# Reshaping a minibinder against a polyhydroxyalkanoic acid system protein

Our target was a polyhydroxyalkanoic acid system protein from Betaproteobacteria.

Target sequence: MFRNLRRTRCKPGGTVSHISIKRPHHTTQTEARKVADKVAAKLGKDYDLRSEWEGEVLSFTRSGVNGTLTVTAKELQIDIKLGLLMAAFKGPIQGAIENNLEQLIKPAVATKKPAAKARK

Starting binder: PSEEEEIREFAEELKKLSLEEKKEVRKFARIMINNMRGQMKKSGVPDERKMRQLEFLMRLHEIVEEEIEKSEAQ

The predicted pose of the binder on its target:
């Protein structure tokens, strides 16, 4: 009997690192989705990731990396799970994502539409 | 857990991969290195943390390269 691992070891193996990044987008959810598309395109090009939307969740994957970007009314939330081998890259991966978000996410555009104050 | 222990575990896990999988890890390491270098140039301000991360990435890449060479020499 070679497999002897199932006593009370309820903790699953496989996922050893998790990156979680939240950032306010300071805009509408529709505009934030456009930013998410740009982020996904840049990350996909720069890091060889595939991406796909399912509702308000953008999935991106490659071997050993599984992530999601969720667009809410106020925030972009990125969660990434790394396998054992890719866990060694966790720090550099997190830094790279944060840099791309900073470059691609602009502060909320306060349009001149509060010009409803109507410049008197 | 030390950086040297993480590197040793990385090397051990690499040995379990096929040659093609090792090449994929090498490709990813190269991507990370190139992007880190680009970020550091754009920043213009030296960042010890980023420099250490780059050095670490270069060590990981070196380890993968050695493992690929060993697999190809067999």
């Amino acid at each position: 009997m070679f497999r002897n691992l199932r006593r009370t070891r309820c903790k699953p193996g496989g996922t050893v690192s998790h990156i979680s990044i939240k950032r306010p987008h300071h805009t509408t959810q529709t505009e934030a989705r456009k930013v998410a598309d740009k982020v996904a395109a840049k990350l996909g090009k720069d890091y060889d990731l595939r991406s796909e939307w399912e509702g308000e969740v953008l999935s991106f994957t490659r071997s050993g990396v599984n992530g999601t970007l969720t667009v809410t009314a106020k925030e972009l939330q990125i969660d990434i799970k790394l396998g054992l081998l890719m866990a060694a890259f966790k720090g550099p991966i997190q830094g790279a994502i944060e840099n791309n978000l900073e470059q691609l996410i602009k502060p909320a555009v306060a349009t001149k539409k509060p010009a409803a104050k109507a410049r008197k | 857990p030390s950086e040297e222990e993480e590197i040793r575990e990385f090397a051990e896990e690499l040995k379990k991969l096929s040659l093609e999988e090792k090449k994929e890890v090498r490709k990813f390491a190269r991507i990370m290195i190139n992007n880190m270098r680009g970020q550091m140039k754009k920043s213009g301000v030296p960042d010890e943390r980023k420099m250490r991360q780059l050095e670490f990435l270069m060590r990981l890449h070196e380890i993968v390269e050695e493992e690929i060479e060993k697999s190809e020499a067999q």

Every structure and binding outcome here was predicted by computer, and none was measured in an experiment.

## 1. I31->R/F56->H

Our first candidate carried I31->R/F56->H. The binder's I31, on helix 2, rested against target Y47, while its F56, on helix 3, grazed target A88.

It ranked better than the start and became the incumbent, the design to build on. R31 stayed against target Y47 and hydrogen-bonded to the D46 backbone; H56 bonded to the target's A88 backbone and met P92. Both polar side chains probably helped by supplying hydrogen-bond donors, though their contributions were inseparable.

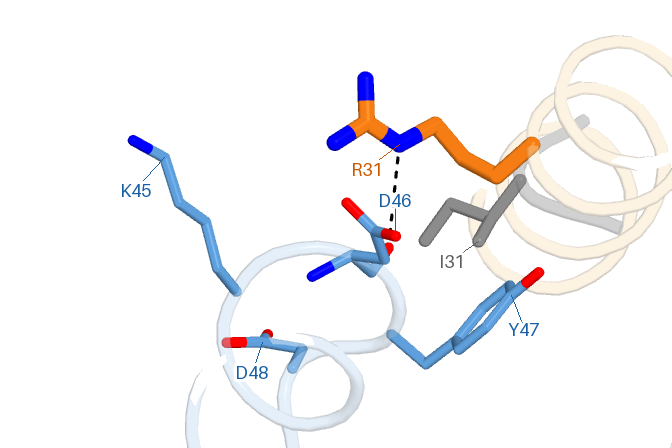
I31->R, with the old side chain gray, the new one orange, and target K45, D46, Y47 and D48 blue. Dashes in these pictures mark polar contacts in a single prediction; the text counts only contacts that most of the models share.

## 2. R31->F/N35->T

Next came R31->F/N35->T. In the incumbent, R31 held the target's D46 backbone and touched Y47, and binder N35 hydrogen-bonded to both residues.

Predicted binding was weaker. F31 still reached target Y47, but T35 made no lasting contact. Giving up the hydrogen bonds to this patch was the likely cost, and the incumbent stayed.

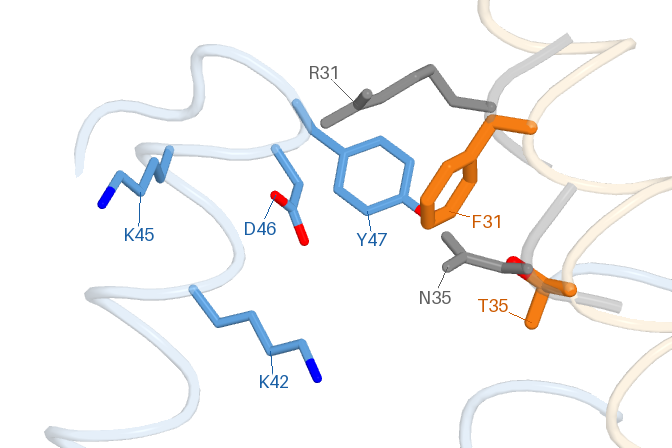
R31->F/N35->T beside target K42, K45, D46 and Y47.

## 3. E13->D/R31->I

What about E13->D/R31->I? The binder's E13, on helix 1, lay against target L84 and L85, while its R31 engaged target D46 and Y47.

This candidate ranked lower. D13 reached only target L84, and I31 kept target Y47 without the backbone bond. Either aspartate's shorter reach or isoleucine's lack of a side-chain donor could have been responsible.

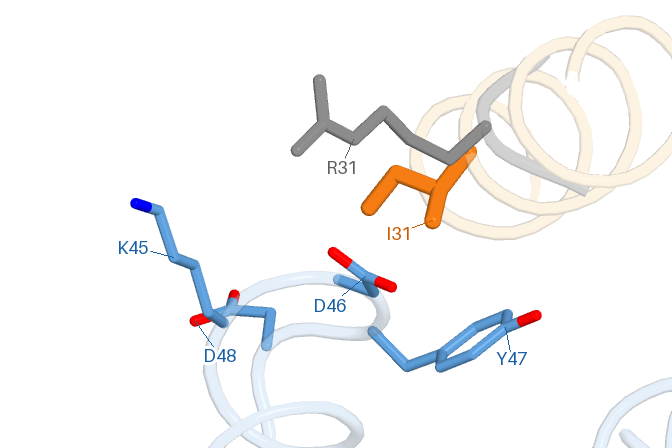
R31->I near target K45, D46, Y47 and D48.

## 4. A29->R/R49->L

With A29->R/R49->L, we turned to the binder's small A29, which sat against target F89, and its R49, which formed a salt bridge with target E98.

The predicted effect was strongly negative. R29 still touched F89, but L49 had no stable partner, and binder F28 lost target I93. A long, charged side chain beside a hydrophobic ring plausibly disturbed the packing, although that change was never tried alone.

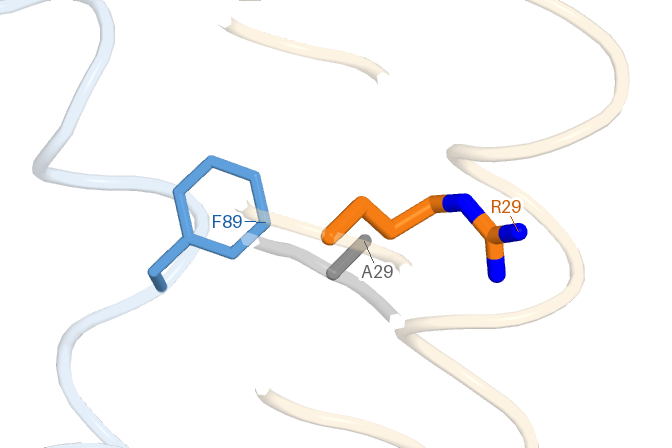
A29->R beside target F89.

## 5. G38->I/Q53->H

Then came G38->I/Q53->H. The binder's G38 had no regular partner on the target; its Q53 bonded to the target's G91 backbone and leaned on P92.

The ranking was about the same, so the incumbent remained. I38 stayed unengaged, and H53 lay against target G91 and P92. The ring's packing may have made up for the missing hydrogen bond.

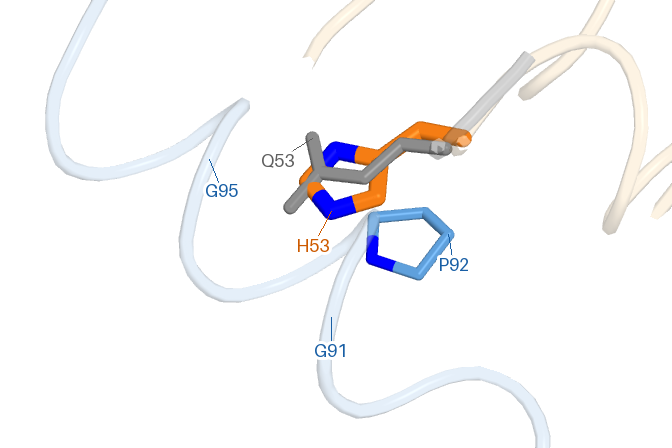
Q53->H with target G91, P92 and G95.

## 6. L17->I/K50->H

In L17->I/K50->H, the binder's loop residue L17 had been touching target L85, and its K50 only brushed target N99.

Predicted binding was essentially unchanged, and neither change was kept. I17 preserved the contact, as one might expect of a similar hydrophobe, while H50 held nothing consistently. Binder R49 also lost its bridge to target E98, which suggested that this pairing was dispensable.

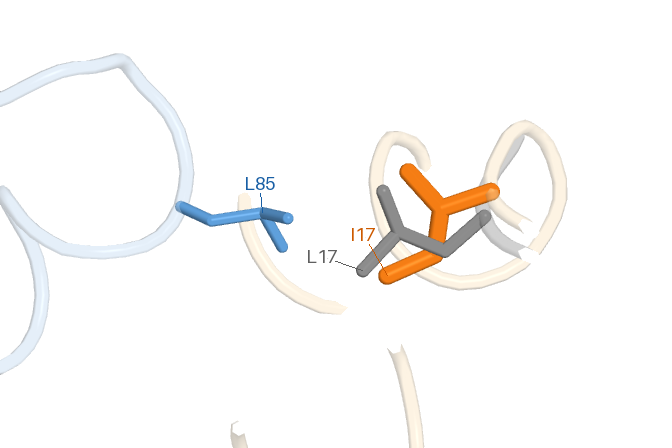
L17->I near target L85, with the old binder overlaid on the new pose.

## 7. L57->Q/L60->E

L57->Q/L60->E altered two leucines on the binder's third helix. L57 covered target F89 and P92, and L60 covered target A88 and F89.

This was a far poorer predicted binder. Q57 retained its neighbours, but E60 hardly reached its own. That nonpolar surface probably offered an amide or a carboxylate little in exchange for shedding water.

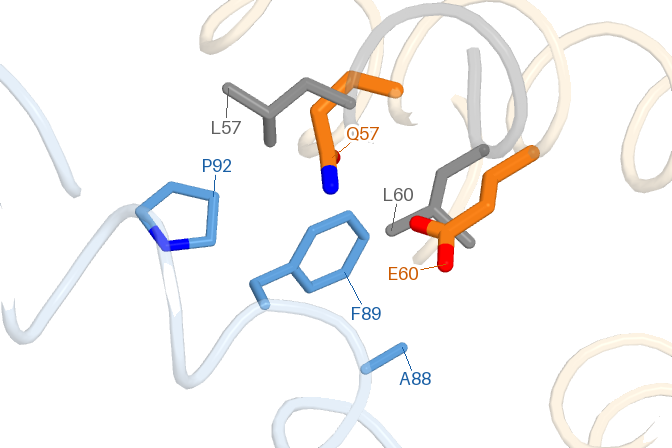
L57->Q/L60->E facing target A88, F89 and P92.

## 8. F10->I/F28->W

Two binder phenylalanines changed in F10->I/F28->W. F10 met target L85, A88 and F89, while F28 nestled among target Y47, R62, M86, F89 and I93.

The candidate ranked far worse. I10 held only target A88. W28 kept the old partners, added target V65 and bonded to the Y47 backbone, so new contacts were no guarantee of progress. Lost coverage at position 10, crowding by tryptophan, or both may have outweighed them.

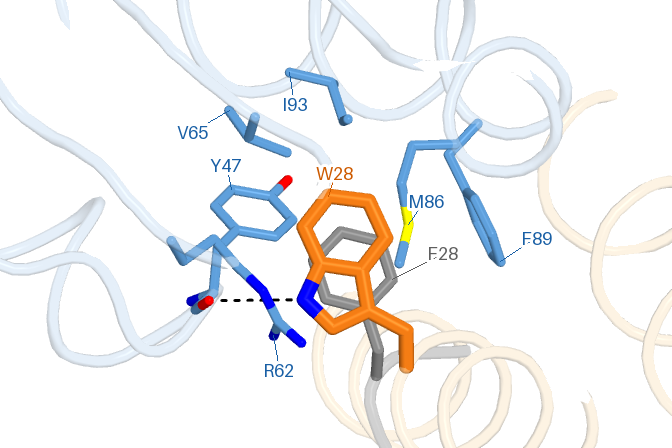
F28->W among target Y47, R62, V65, M86, F89 and I93.

## 9. E6->D/L14->Y

On the binder's first helix, E6->D/L14->Y replaced a glutamate that skimmed target A88 and a leucine that rested on target L85.

The predicted effect was roughly neutral, leaving the incumbent in place. D6 made no persistent contact, and Y14 still met target L85, although binder V25 no longer did. Position 14 apparently had room for a ring but little use for one.

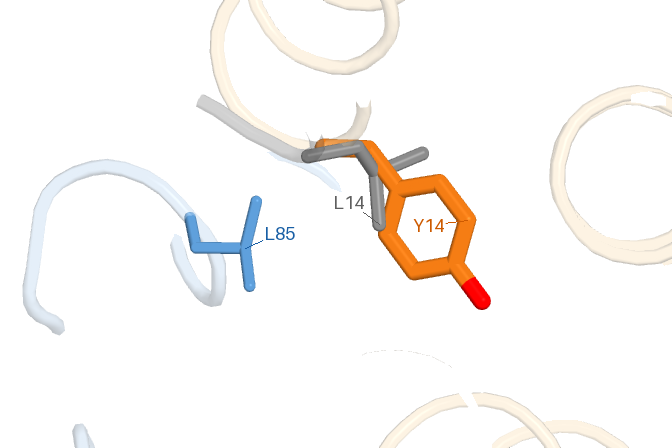
L14->Y beside target L85.

## 10. F28->W/R31->N

Tryptophan returned in F28->W/R31->N. The binder's F28 spanned target Y47, R62 and the hydrophobic patch around F89; its R31 held target D46 and Y47.

Predicted binding weakened. W28 again bonded to the target's Y47 backbone, but this time missed F89. N31 reproduced arginine's contacts, including the backbone bond. That hinted at a poor fit for tryptophan, without clearing asparagine.

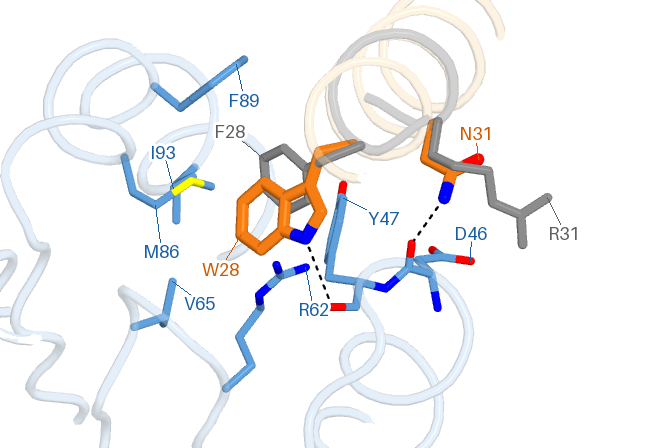
F28->W/R31->N with target D46, Y47, R62, V65, M86, F89 and I93.

## 11. E12->A/Q39->M

The next candidate was E12->A/Q39->M. The binder's E12 did not engage the target, whereas its Q39 touched and hydrogen-bonded to target N99.

It ranked about level with the incumbent and was set aside. A12 remained uninvolved, and M39 settled against target A96 and N99. Either nonpolar contact compensated for the hydrogen bond, or that bond had mattered little.

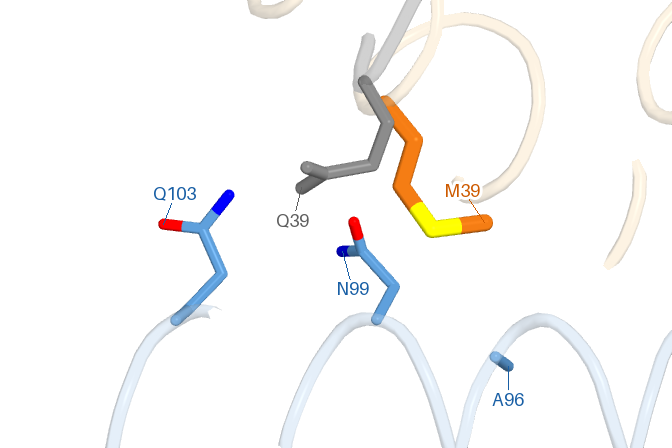
Q39->M near target A96, N99 and Q103.

## 12. K50->H/L57->Y

K50->H/L57->Y revisited the binder's K50, at the fringe of target N99, and its L57, against target F89 and P92.

Here predicted binding was much weaker. H50 found no regular partner, and Y57 kept leucine's neighbours, but binder contacts with target Y47, E98 and N99 suffered elsewhere. Since K50->H had appeared in a neutral candidate, suspicion fell on tyrosine, perhaps too bulky or too polar for this site.

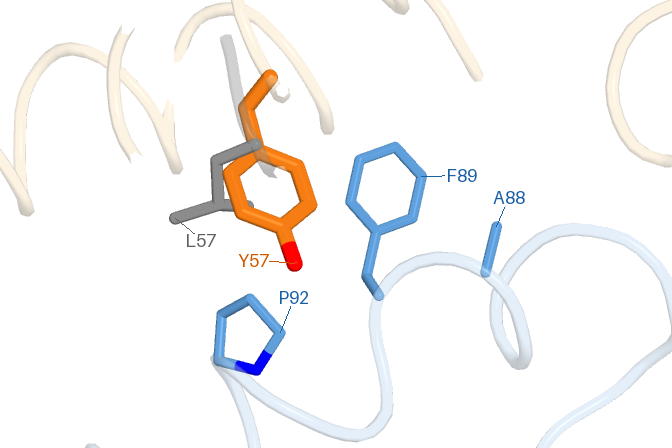
L57->Y facing target A88, F89 and P92.

## 13. F28->V/Q39->S

Both side chains shrank in F28->V/Q39->S. The binder's F28 had reached target Y47, R62, M86, F89 and I93, and its Q39 had bonded to target N99.

The pair ranked worse. V28 merely brushed target R62 and M86, and S39 lost hold of target N99. Valine most likely left empty much of the space that the ring had filled.

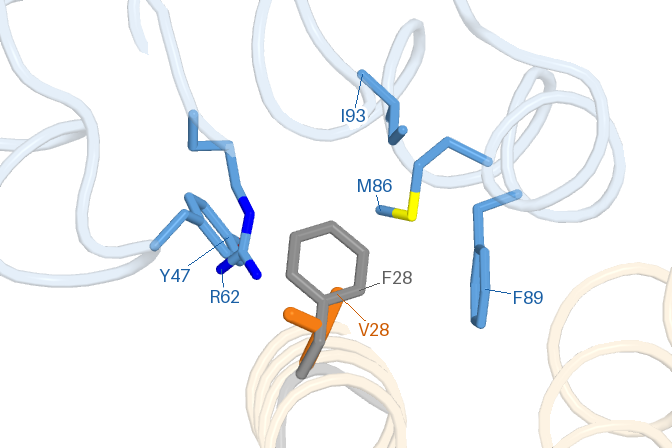
F28->V among target Y47, R62, M86, F89 and I93.

## 14. N35->L/L60->I

What of N35->L/L60->I? The binder's N35 supplied hydrogen bonds to target D46 and Y47, and its L60 lay over target A88 and F89.

The predicted effect was negative. L35 touched the same residues without bonding, I60 retained only target F89, and binder L14 and V25 slipped off target L85. Lost polar bonds or isoleucine's different branching could each have contributed.

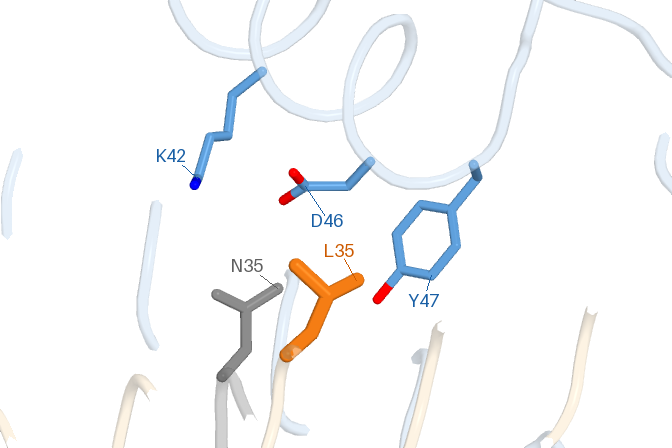
N35->L beside target K42, D46 and Y47.

## 15. F28->M/R31->V

F28->M/R31->V replaced the binder ring lodged among target Y47, R62, M86, F89 and I93, along with the arginine bonded to the target's D46 backbone.

The result was a poorer predicted binder. M28 lost target R62 and I93, while V31 touched target D46 and Y47 with no hydrogen bond. Flexible methionine may have filled the site less well, and valine's side chain had no donor to offer.

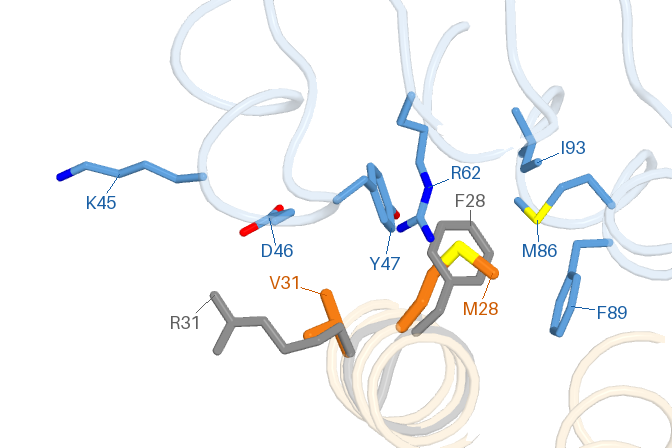
F28->M/R31->V with target K45, D46, Y47, R62, M86, F89 and I93.

## 16. E24->D/V25->A

E24->D/V25->A shortened two neighbours on the binder's second helix. In the incumbent, E24 had no lasting target partner, and V25 rested on target L85 and F89.

This candidate ranked higher and became the incumbent. D24 formed a salt bridge with target R62, while A25 only skimmed valine's former partners. The shorter acid may have placed its charge better, or alanine may have let the helix settle; the two were not tested separately.

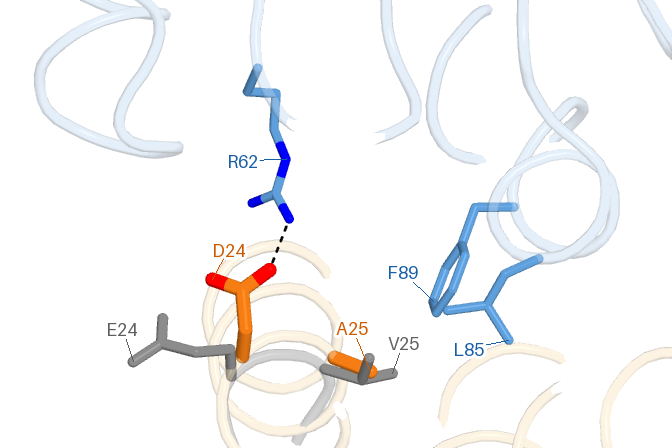
E24->D/V25->A near target R62, L85 and F89.

## 17. L17->A/Q39->S

On that background came L17->A/Q39->S, where binder L17 touched target L85 and binder Q39 leaned on target N99.

The ranking hardly moved, and the incumbent stayed. A17 and S39 made only glancing contact with those partners, so both positions seemed peripheral. That also pointed to F28->V as the likelier cause of candidate 13's decline.

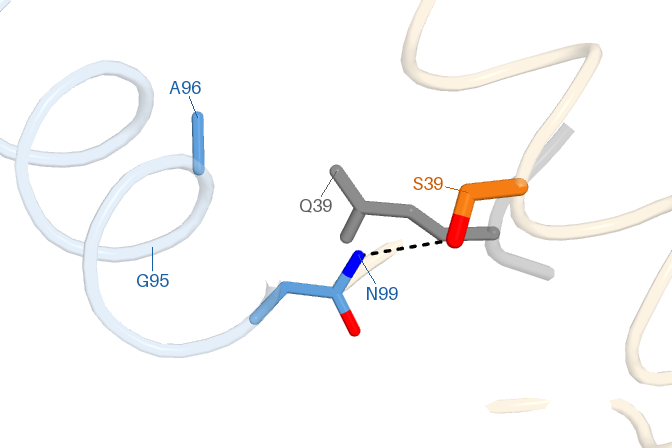
Q39->S beside target G95, A96 and N99.

## What the predictions favored

Candidate 16 was the best overall. It carried E24->D/V25->A/I31->R/F56->H, ranked far better than the start, and had a confidently predicted interface.

Final binder: PSEEEEIREFAEELKKLSLEEKKDARKFARRMINNMRGQMKKSGVPDERKMRQLEHLMRLHEIVEEEIEKSEAQ

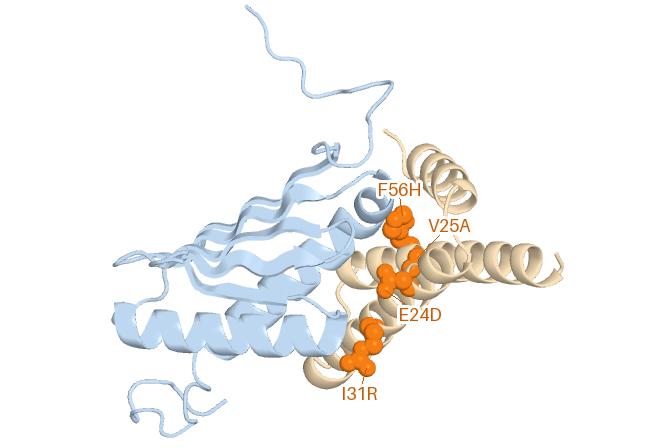
The final complex, with the target pale blue, the binder pale orange, and side chains that differ from the start as orange spheres.

So what did this target want? The predictions favored a closely fitted hydrophobic face over its L85, M86, A88, F89, P92 and I93. On the binder, that meant phenylalanines at 10 and 28, a small alanine at 29 and leucines at 57 and 60, alongside M32, which was never varied.

Around that face, they favored polar binder side chains with matching partners: D24, next to a small A25, for target R62; R31 and N35 for target D46 and Y47; and H56 for the target's A88 backbone. Binder positions 14, 17, 39 and 53 tolerated the replacements tried.

Because changes came in pairs, the things to avoid remained inferences. The predictions disfavored charged or polar groups against target F89, tyrosine at binder position 57, replacing either phenylalanine, and stripping the hydrogen-bonding groups from binder positions 31 and 35.